# Tuning a minibinder against SMI1

The target is the cell wall assembly regulator SMI1 from Aquabacterium: MTSSIWQTFRQETGLALRKAVDPKVLEQAQHALGHPLPPFLLDIYQQHDGQHPAGQPLFLDEYRWLSMQEALREWQVWQTTMAQPDMADMRHTHESCGAPDASVRMDWWNEHWWPLAVSGLGDLLCVDGQPAPGGHLHQIIAVSSAHEARECVADSLTSLFDNAAADLAGDMSDGPG

The starting design is a 74-residue minibinder: EEYEVRDITRSEIRALKREILEEDPDAIVKVVYFRPEKGERGALVLVYEEDDGEPVIRRQYRFRIDDDAEERRR

The predicted pose of the binder on its target:
């Protein structure tokens, strides 16, 4: 991400961006994951630790950028969900899930998916740390809370943020009307 | 926390999730489909509450999916 993107976001006060991530929260998240977050993720959280819950959804008109603490909670919820006894045999649970997107692994949840953003209905955008062979490392995927479909929605975090910044800049168009 | 084992449609599960979120917008609801028996489908619905950085299951529902009932409604 470029510094001009951050200028665009900060000018839009309705986003309600948080300040930079608390180092203690960063340490907690990496401890829970068992590995460091990738440097490019650290870079964005060191600019802003997501949006306050009242902020206008930054991504795709629908997804609010989570703080690192909120992201860790979503990650832990999914880890707990997948640990339920009923899920022990069902990590890759259905034939219909495999139809739509060769770039994303046929998992309900994958511990290498980092919850970046959440919709008002609880669906996630995740940074994909373990794509299928047709995908890109750290592609952005949509993970539904209500069904098994998983799909790539952006090739990279940079693309996702660039699109969000472009959408905000386009709203300032001087065109008639 | 008490399971309810009954036949349900996917549309009814979505309605349940919406009801839970309307009652408690801070809840986190996860729906996962599984196979309790070969040729059968089930759904587990987990409702989490926020508790100082640790997710706690507040309620859970276990359903058998009735795909035939949903088709009959079409």
């Amino acid at each position: 991400m470029t510094s001009s993107i951050w200028q665009t976001f900060r000018q839009e006060t309705g986003l309600a961006l948080r300040k930079a991530v608390d180092p203690k929260v960063l340490e907690q998240a990496q401890h829970a994951l068992g590995h460091p977050l990738p440097p490019f993720l650290l870079d964005i959280y060191q600019q802003h630790d997501g949006q306050h819950p009242a902020g206008q959804p930054l991504f795709l008109d629908e997804y609010r950028w989570l703080s690192m603490q909120e992201a860790l909670r979503e990650w832990q919820v999914w880890q707990t969900t997948m640990a339920q006894p009923d899920m022990a045999d069902m990590r890759h649970t259905h034939e219909s899930c495999g139809a739509p997107d060769a770039s994303v692994r046929m998992d309900w949840w994958n511990e290498h998916w980092w919850p970046l953003a959440v919709s008002g209905l609880g669906d996630l955008l995740c940074v994909d740390g373990q794509p299928a062979p047709g995908g890109h490392l750290h592609q952005i995927i949509a993970v539904s809370s209500a069904h098994e479909a998983r799909e790539c929605v952006a090739d990279s975090l940079t693309s996702l943020f660039d699109n969000a910044a472009a959408d905000l800049a386009g709203d300032m168009s001087d065109g008639p009307g | 926390e008490e399971y309810e084992v009954r036949d349900i449609t996917r549309s009814e599960i979505r309605a349940l999730k919406r009801e839970i979120l309307e009652e408690d917008p801070d809840a986190i609801v996860k729906v996962v489909y599984f196979r309790p028996e070969k040729g059968e489908r089930g759904a587990l619905v987990l409702v989490y509450e926020e508790d100082d950085g640790e997710p706690v299951i507040r309620r859970q529902y276990r359903f058998r999916i009735d795909d035939d009932a949903e088709e009959r409604r079409r």

The site includes a helical stretch of the target, running from charged R73 and E74 through V77, W78, T80 and T81, followed by Q84, D86, M87 and M90. Target loops add W108, L121 and the segment from S145 to E148. The binder meets this surface with three strands and a helix.

All structures and binding effects described here are predicted by computation rather than measured in a laboratory. Each variant is compared with the parent sequence, meaning the best design so far.

## 1. P55I

Is binding to the target preserved in the P55I variant? No, it is predicted to be reduced.

In the parent sequence, P55 on the third strand rests against target V77. Isoleucine is also nonpolar but lacks proline's backbone constraint, which may matter here. The variant cannot be placed reliably on the target, so its contacts are unknown. P55 stays.

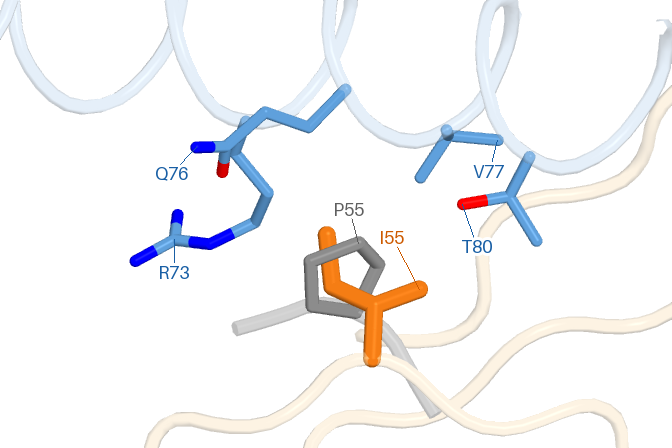
P55I near target R73, Q76, V77 and T80, with the old side chain gray, the new one orange and target residues blue. Each close-up shows one of several predicted models, with close polar atoms joined by dashes; the text follows the consensus of the predictions, so the two can differ.

## 2. L21W

Does L21W undermine what the parent sequence already does well? Yes, it undermines predicted binding.

L21, on the binder's helix, makes a hydrophobic contact with target L121. Tryptophan may be too bulky for that spot, although no dependable binding arrangement emerges to confirm it. L21 is kept.

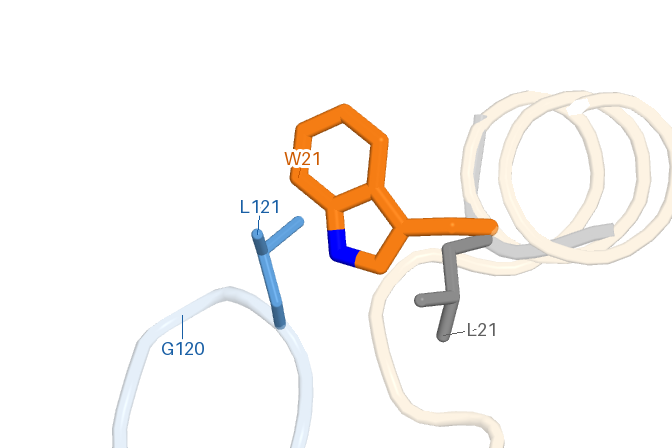
L21W near target G120 and L121, with the variant laid onto the earlier design's pose.

## 3. I28V

Which bin does I28V belong in: stronger binder, weaker binder or no change? Weaker binder, by a large predicted margin.

I28, on the binder's first strand, lies against target R73, E74 and V77. Valine keeps the branching but is a carbon shorter, so the fit may depend on isoleucine's exact shape. The variant's placement is too uncertain to tell, and it is dropped.

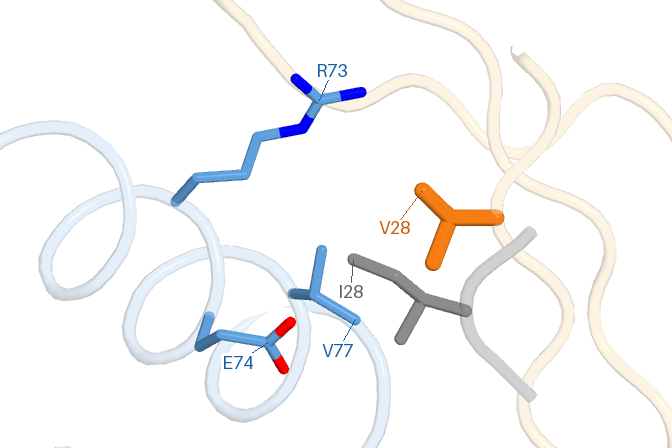
I28V beside target R73, E74 and V77.

## 4. L44K

In what direction, if any, would L44K move binding? Downward, according to the prediction.

L44, on the binder's second strand, touches target Q84. Lysine could in principle pair with nearby target D86, but the variant yields no trustworthy complex. A compact nonpolar side chain may suit this position better, and L44 remains.

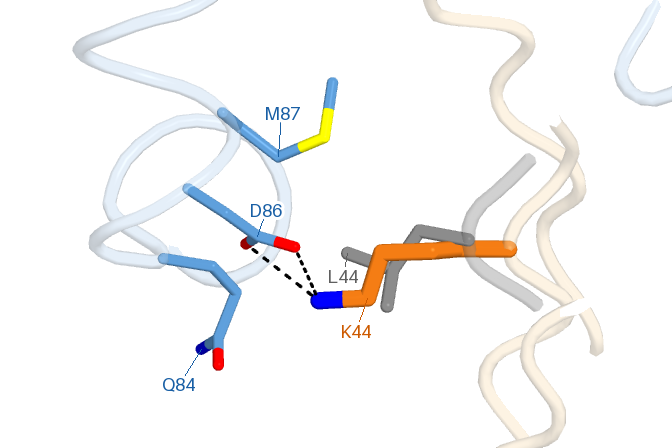
L44K beside target Q84, D86 and M87.

## 5. I28D

Suppose I28D were introduced: what would happen to binding? It is predicted to weaken.

Aspartate puts a negative charge where the binder's isoleucine meets target R73, E74 and V77, and the resulting placement is again unreliable. Both replacements at this position remove nonpolar surface, a plausible shared cost, though that does not explain why valine fares worse. I28 stays.

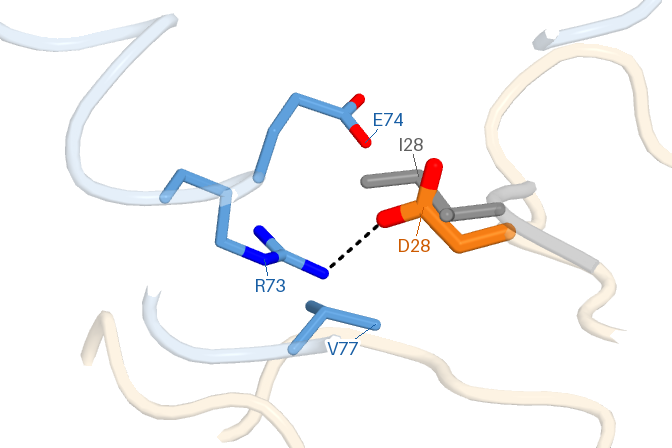
I28D beside target R73, E74 and V77.

## 6. Q60K

Is binding preserved in the Q60K variant? Preserved and improved, the prediction says.

Q60, on the binder's third strand, only grazes target Q84. Lysine hydrogen-bonds to that residue and forms a salt bridge with target D86, which binder L44 now also touches. Its length and positive charge probably suit this polar, acidic patch. Q60K joins the parent sequence.

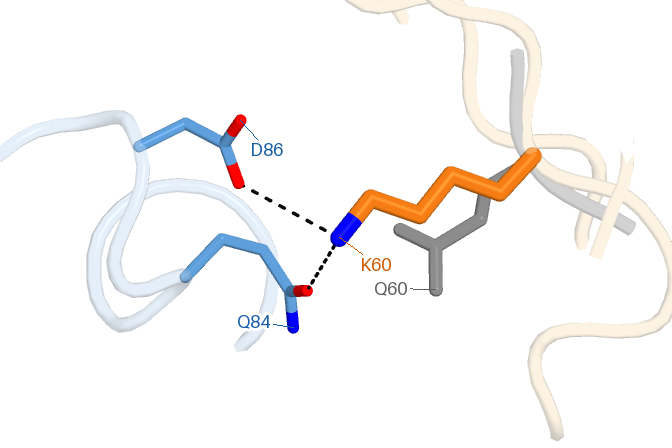
Q60K beside target Q84 and D86.

## 7. P55I with K60 present

Does P55I undermine the parent sequence now that it carries K60? Yes, predicted binding falls sharply.

Binder P55 contacts target R73 and V77, whereas isoleucine meets target Q76 and the binder shifts. Binder K17 loses its bonds to target L121, D123 and S145. New contacts, including backbone bonding from binder Y33 to target S145, apparently do not compensate. Proline may help seat the whole binder, and it stays.

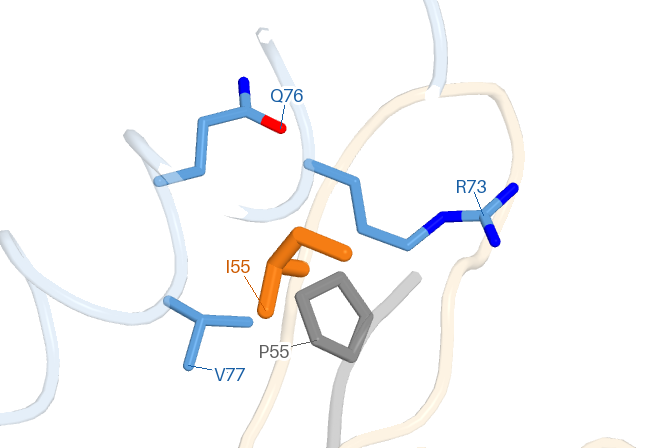
P55I beside target R73, Q76 and V77.

## 8. V31Y

Would you sort V31Y under stronger binder, weaker binder or no change? The prediction puts it under weaker binder.

V31, on the binder's first strand, touches target S145 and A146. Tyrosine keeps the backbone hydrogen bond to S145 and lies against target W108, A146 and H147. However, binder Y33 loses its hydrogen bond to A146 and its contact with H147, suggesting that the rings compete for space. V31 is kept.

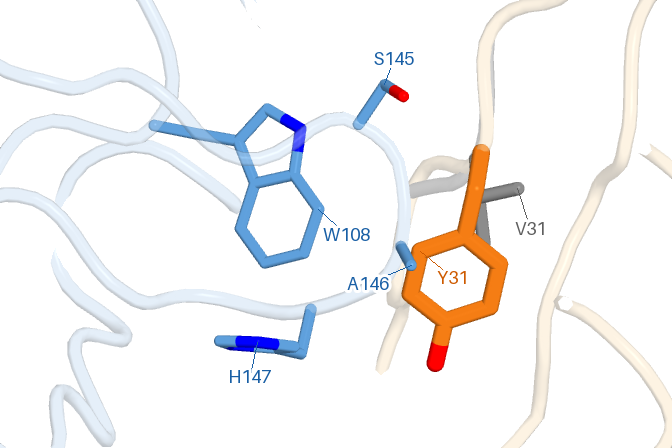
V31Y among target W108, S145, A146 and H147.

## 9. R41L

Which way, if any, would R41L move binding? Neither way; predicted binding stays about level.

In the parent sequence, loop residue R41 only brushes target E148, and leucine finds no lasting partner. Binder V31 also loses contacts with target S145 and A146, without evident cost. The arginine seems to contribute little, but with no gain the substitution is dropped.

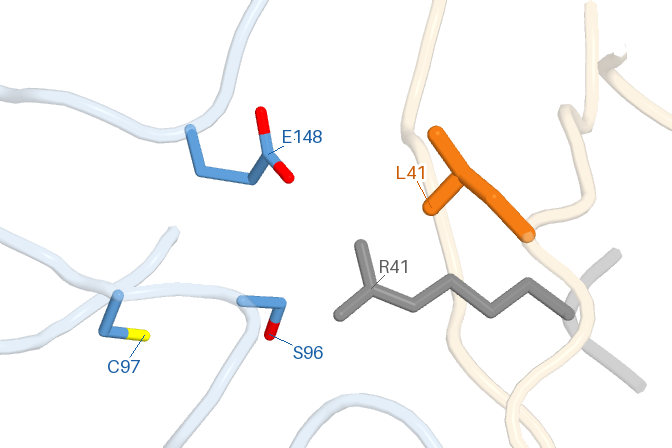
R41L near target S96, C97 and E148.

## 10. K17I

Suppose the binder carried K17I: how would its binding respond? It is expected to improve.

K17, on the binder's helix, hydrogen-bonds to target S145 and the L121 backbone and forms a salt bridge with target D123. Isoleucine exchanges these for a nonpolar contact with target A146. The contacts alone do not explain the gain; perhaps stripping water from lysine costs more than its bonds repay. K17I is carried forward with Q60K.

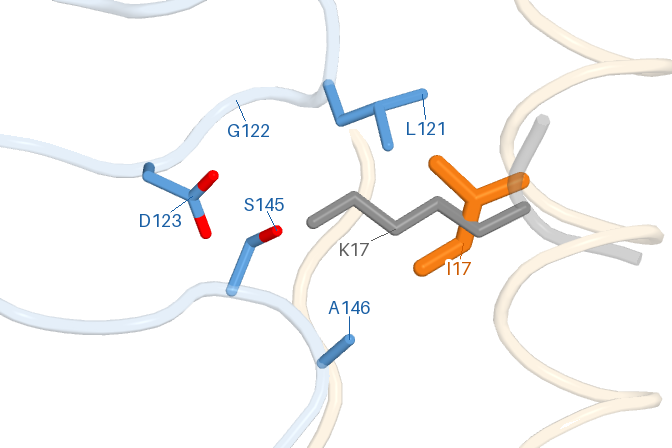
K17I near target L121, G122, D123, S145 and A146.

## 11. E37D

Does the E37D variant preserve binding? Yes, predicted binding is essentially preserved.

Neither acidic side chain holds a contact with the target from this binder loop. Contacts appear elsewhere, including a salt bridge from binder R35 to target E95, but bring no clear benefit. E37 stays.

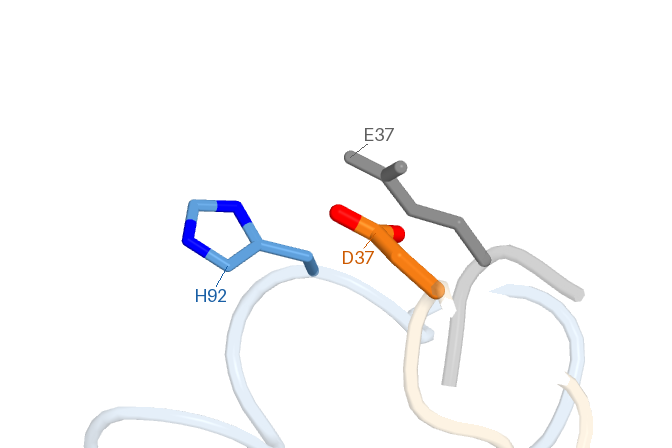
E37D near target H92.

## 12. L46F

Does L46F undermine what the parent sequence has established? No, it builds on it, with a large predicted gain.

L46, on the binder's second strand, touches only target T81 in the parent sequence. Phenylalanine spreads across target T81, Q84, D86 and M87, so its broad ring probably fills space that leucine leaves open. Elsewhere, binder R14 gains a salt bridge with target D123, while binder R62 loses its bridge to target D86. L46F joins the parent sequence.

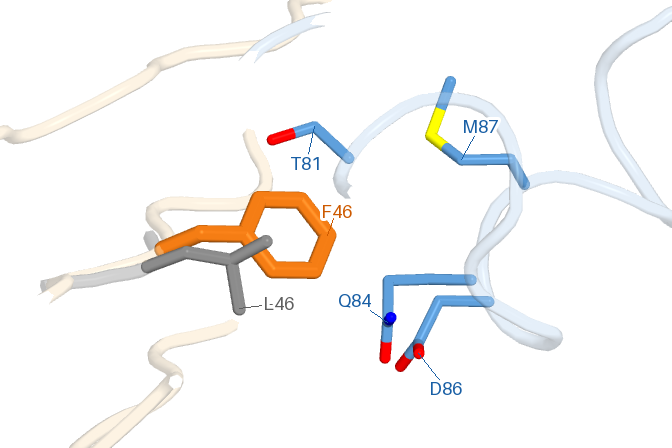
L46F beside target T81, Q84, D86 and M87.

## 13. E19R

Where does E19R fall: stronger binder, weaker binder or no change? Essentially no change is predicted.

Position 19 lies on the binder's helix, but neither glutamate nor arginine steadily engages the target. That likely explains why even a charge reversal matters so little. E19 is kept.

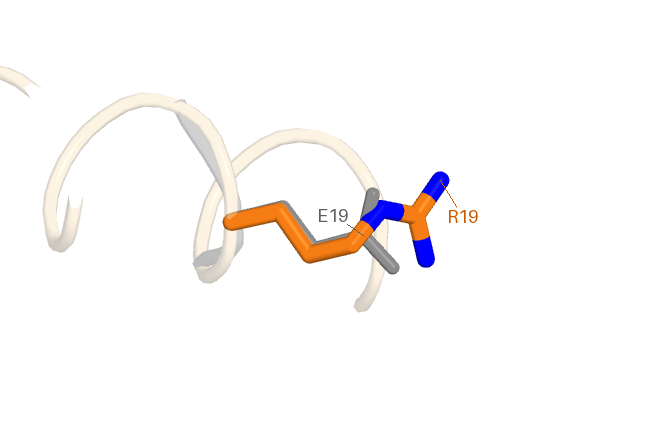
E19R, with no target residue close enough to be drawn.

## 14. K30R

In what direction, if any, would K30R shift binding? Downward, as computed.

K30, on the binder's first strand, pairs with target E74 and lies along target V77 and W78. Arginine keeps these interactions, hydrogen-bonds to the E74 backbone and reaches target T81. Although other contacts also form, binder R14 loses its bridge to target D123 and binder Y33 leaves target E148. Those losses may outweigh the gains. K30 stays.

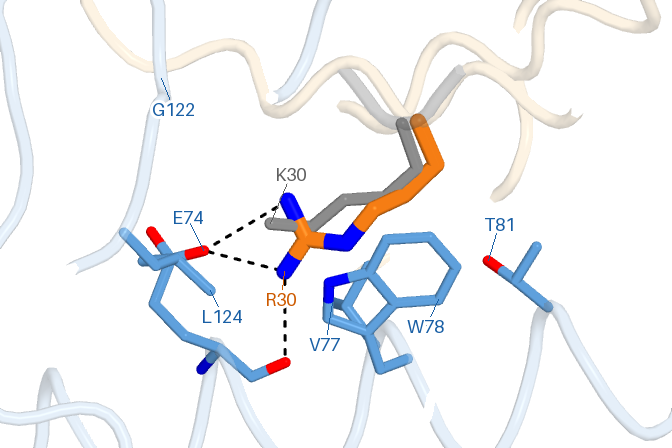
K30R with target E74, V77, W78, T81, G122 and L124.

## 15. Y48M

Suppose Y48M were introduced: what would become of binding? It is predicted to weaken greatly.

Y48, on the binder's second strand, rests on target V77 and T80 and hydrogen-bonds to the side chain and backbone of target T81. Methionine keeps the packing but has no hydroxyl for those bonds, a likely cause of the drop. Binder R10 and R14 also lose their salt bridges to target E148 and D123, respectively. Y48 is kept.

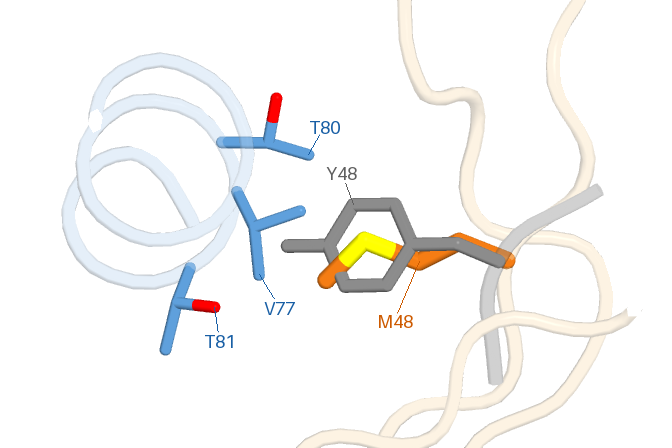
Y48M near target V77, T80 and T81, with the old binder laid onto the new pose.

## 16. I57L

Is binding preserved with I57L? Yes, it is computed to be about the same.

Both isomers touch target Q84 from the binder's third strand, so this contact appears indifferent to where the side chain branches. I57 remains.

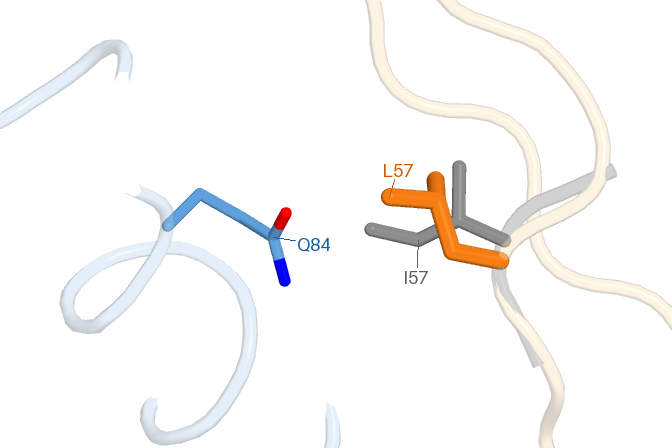
I57L beside target Q84.

## What this target wants from a binder

The best design is K17I+L46F+Q60K, predicted to bind far better than the starting design: EEYEVRDITRSEIRALIREILEEDPDAIVKVVYFRPEKGERGALVFVYEEDDGEPVIRRKYRFRIDDDAEERRR

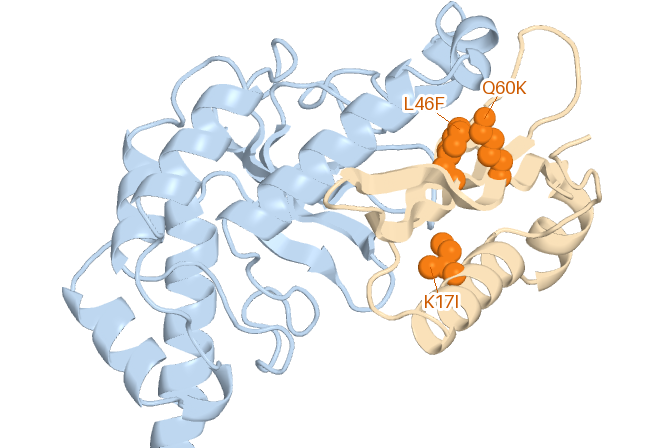
The final complex, with the target pale blue, the binder pale orange and the side chains changed by K17I+L46F+Q60K as orange spheres.

Along the target's helical stretch, the predictions favor closely fitted binder side chains: isoleucine at 28 and proline at 55 against target V77, lysine at 30 beside target E74, and tyrosine at 48 bonding to target T81. Around target Q84 and D86, they favor phenylalanine at binder position 46, lysine at 60 and leucine at 44.

Near target L121, they favor medium-sized nonpolar residues at binder positions 17 and 21. In the final model, binder R10 and R14 supply salt bridges to target E148 and D123, binder V32 and F34 cover hydrophobic surface, and a small residue at 31 seems to leave room for binder Y33.

The predictions argue against shortening binder I28, replacing P55 with isoleucine, placing large rings at 21 or 31, putting lysine at 44 or arginine at 30, and giving up the tyrosine at 48. The substitutions tried at 19, 37, 41 and 57 make little predicted difference. Judge each substitution across the whole interface, since a side chain can gain contacts while others lose theirs.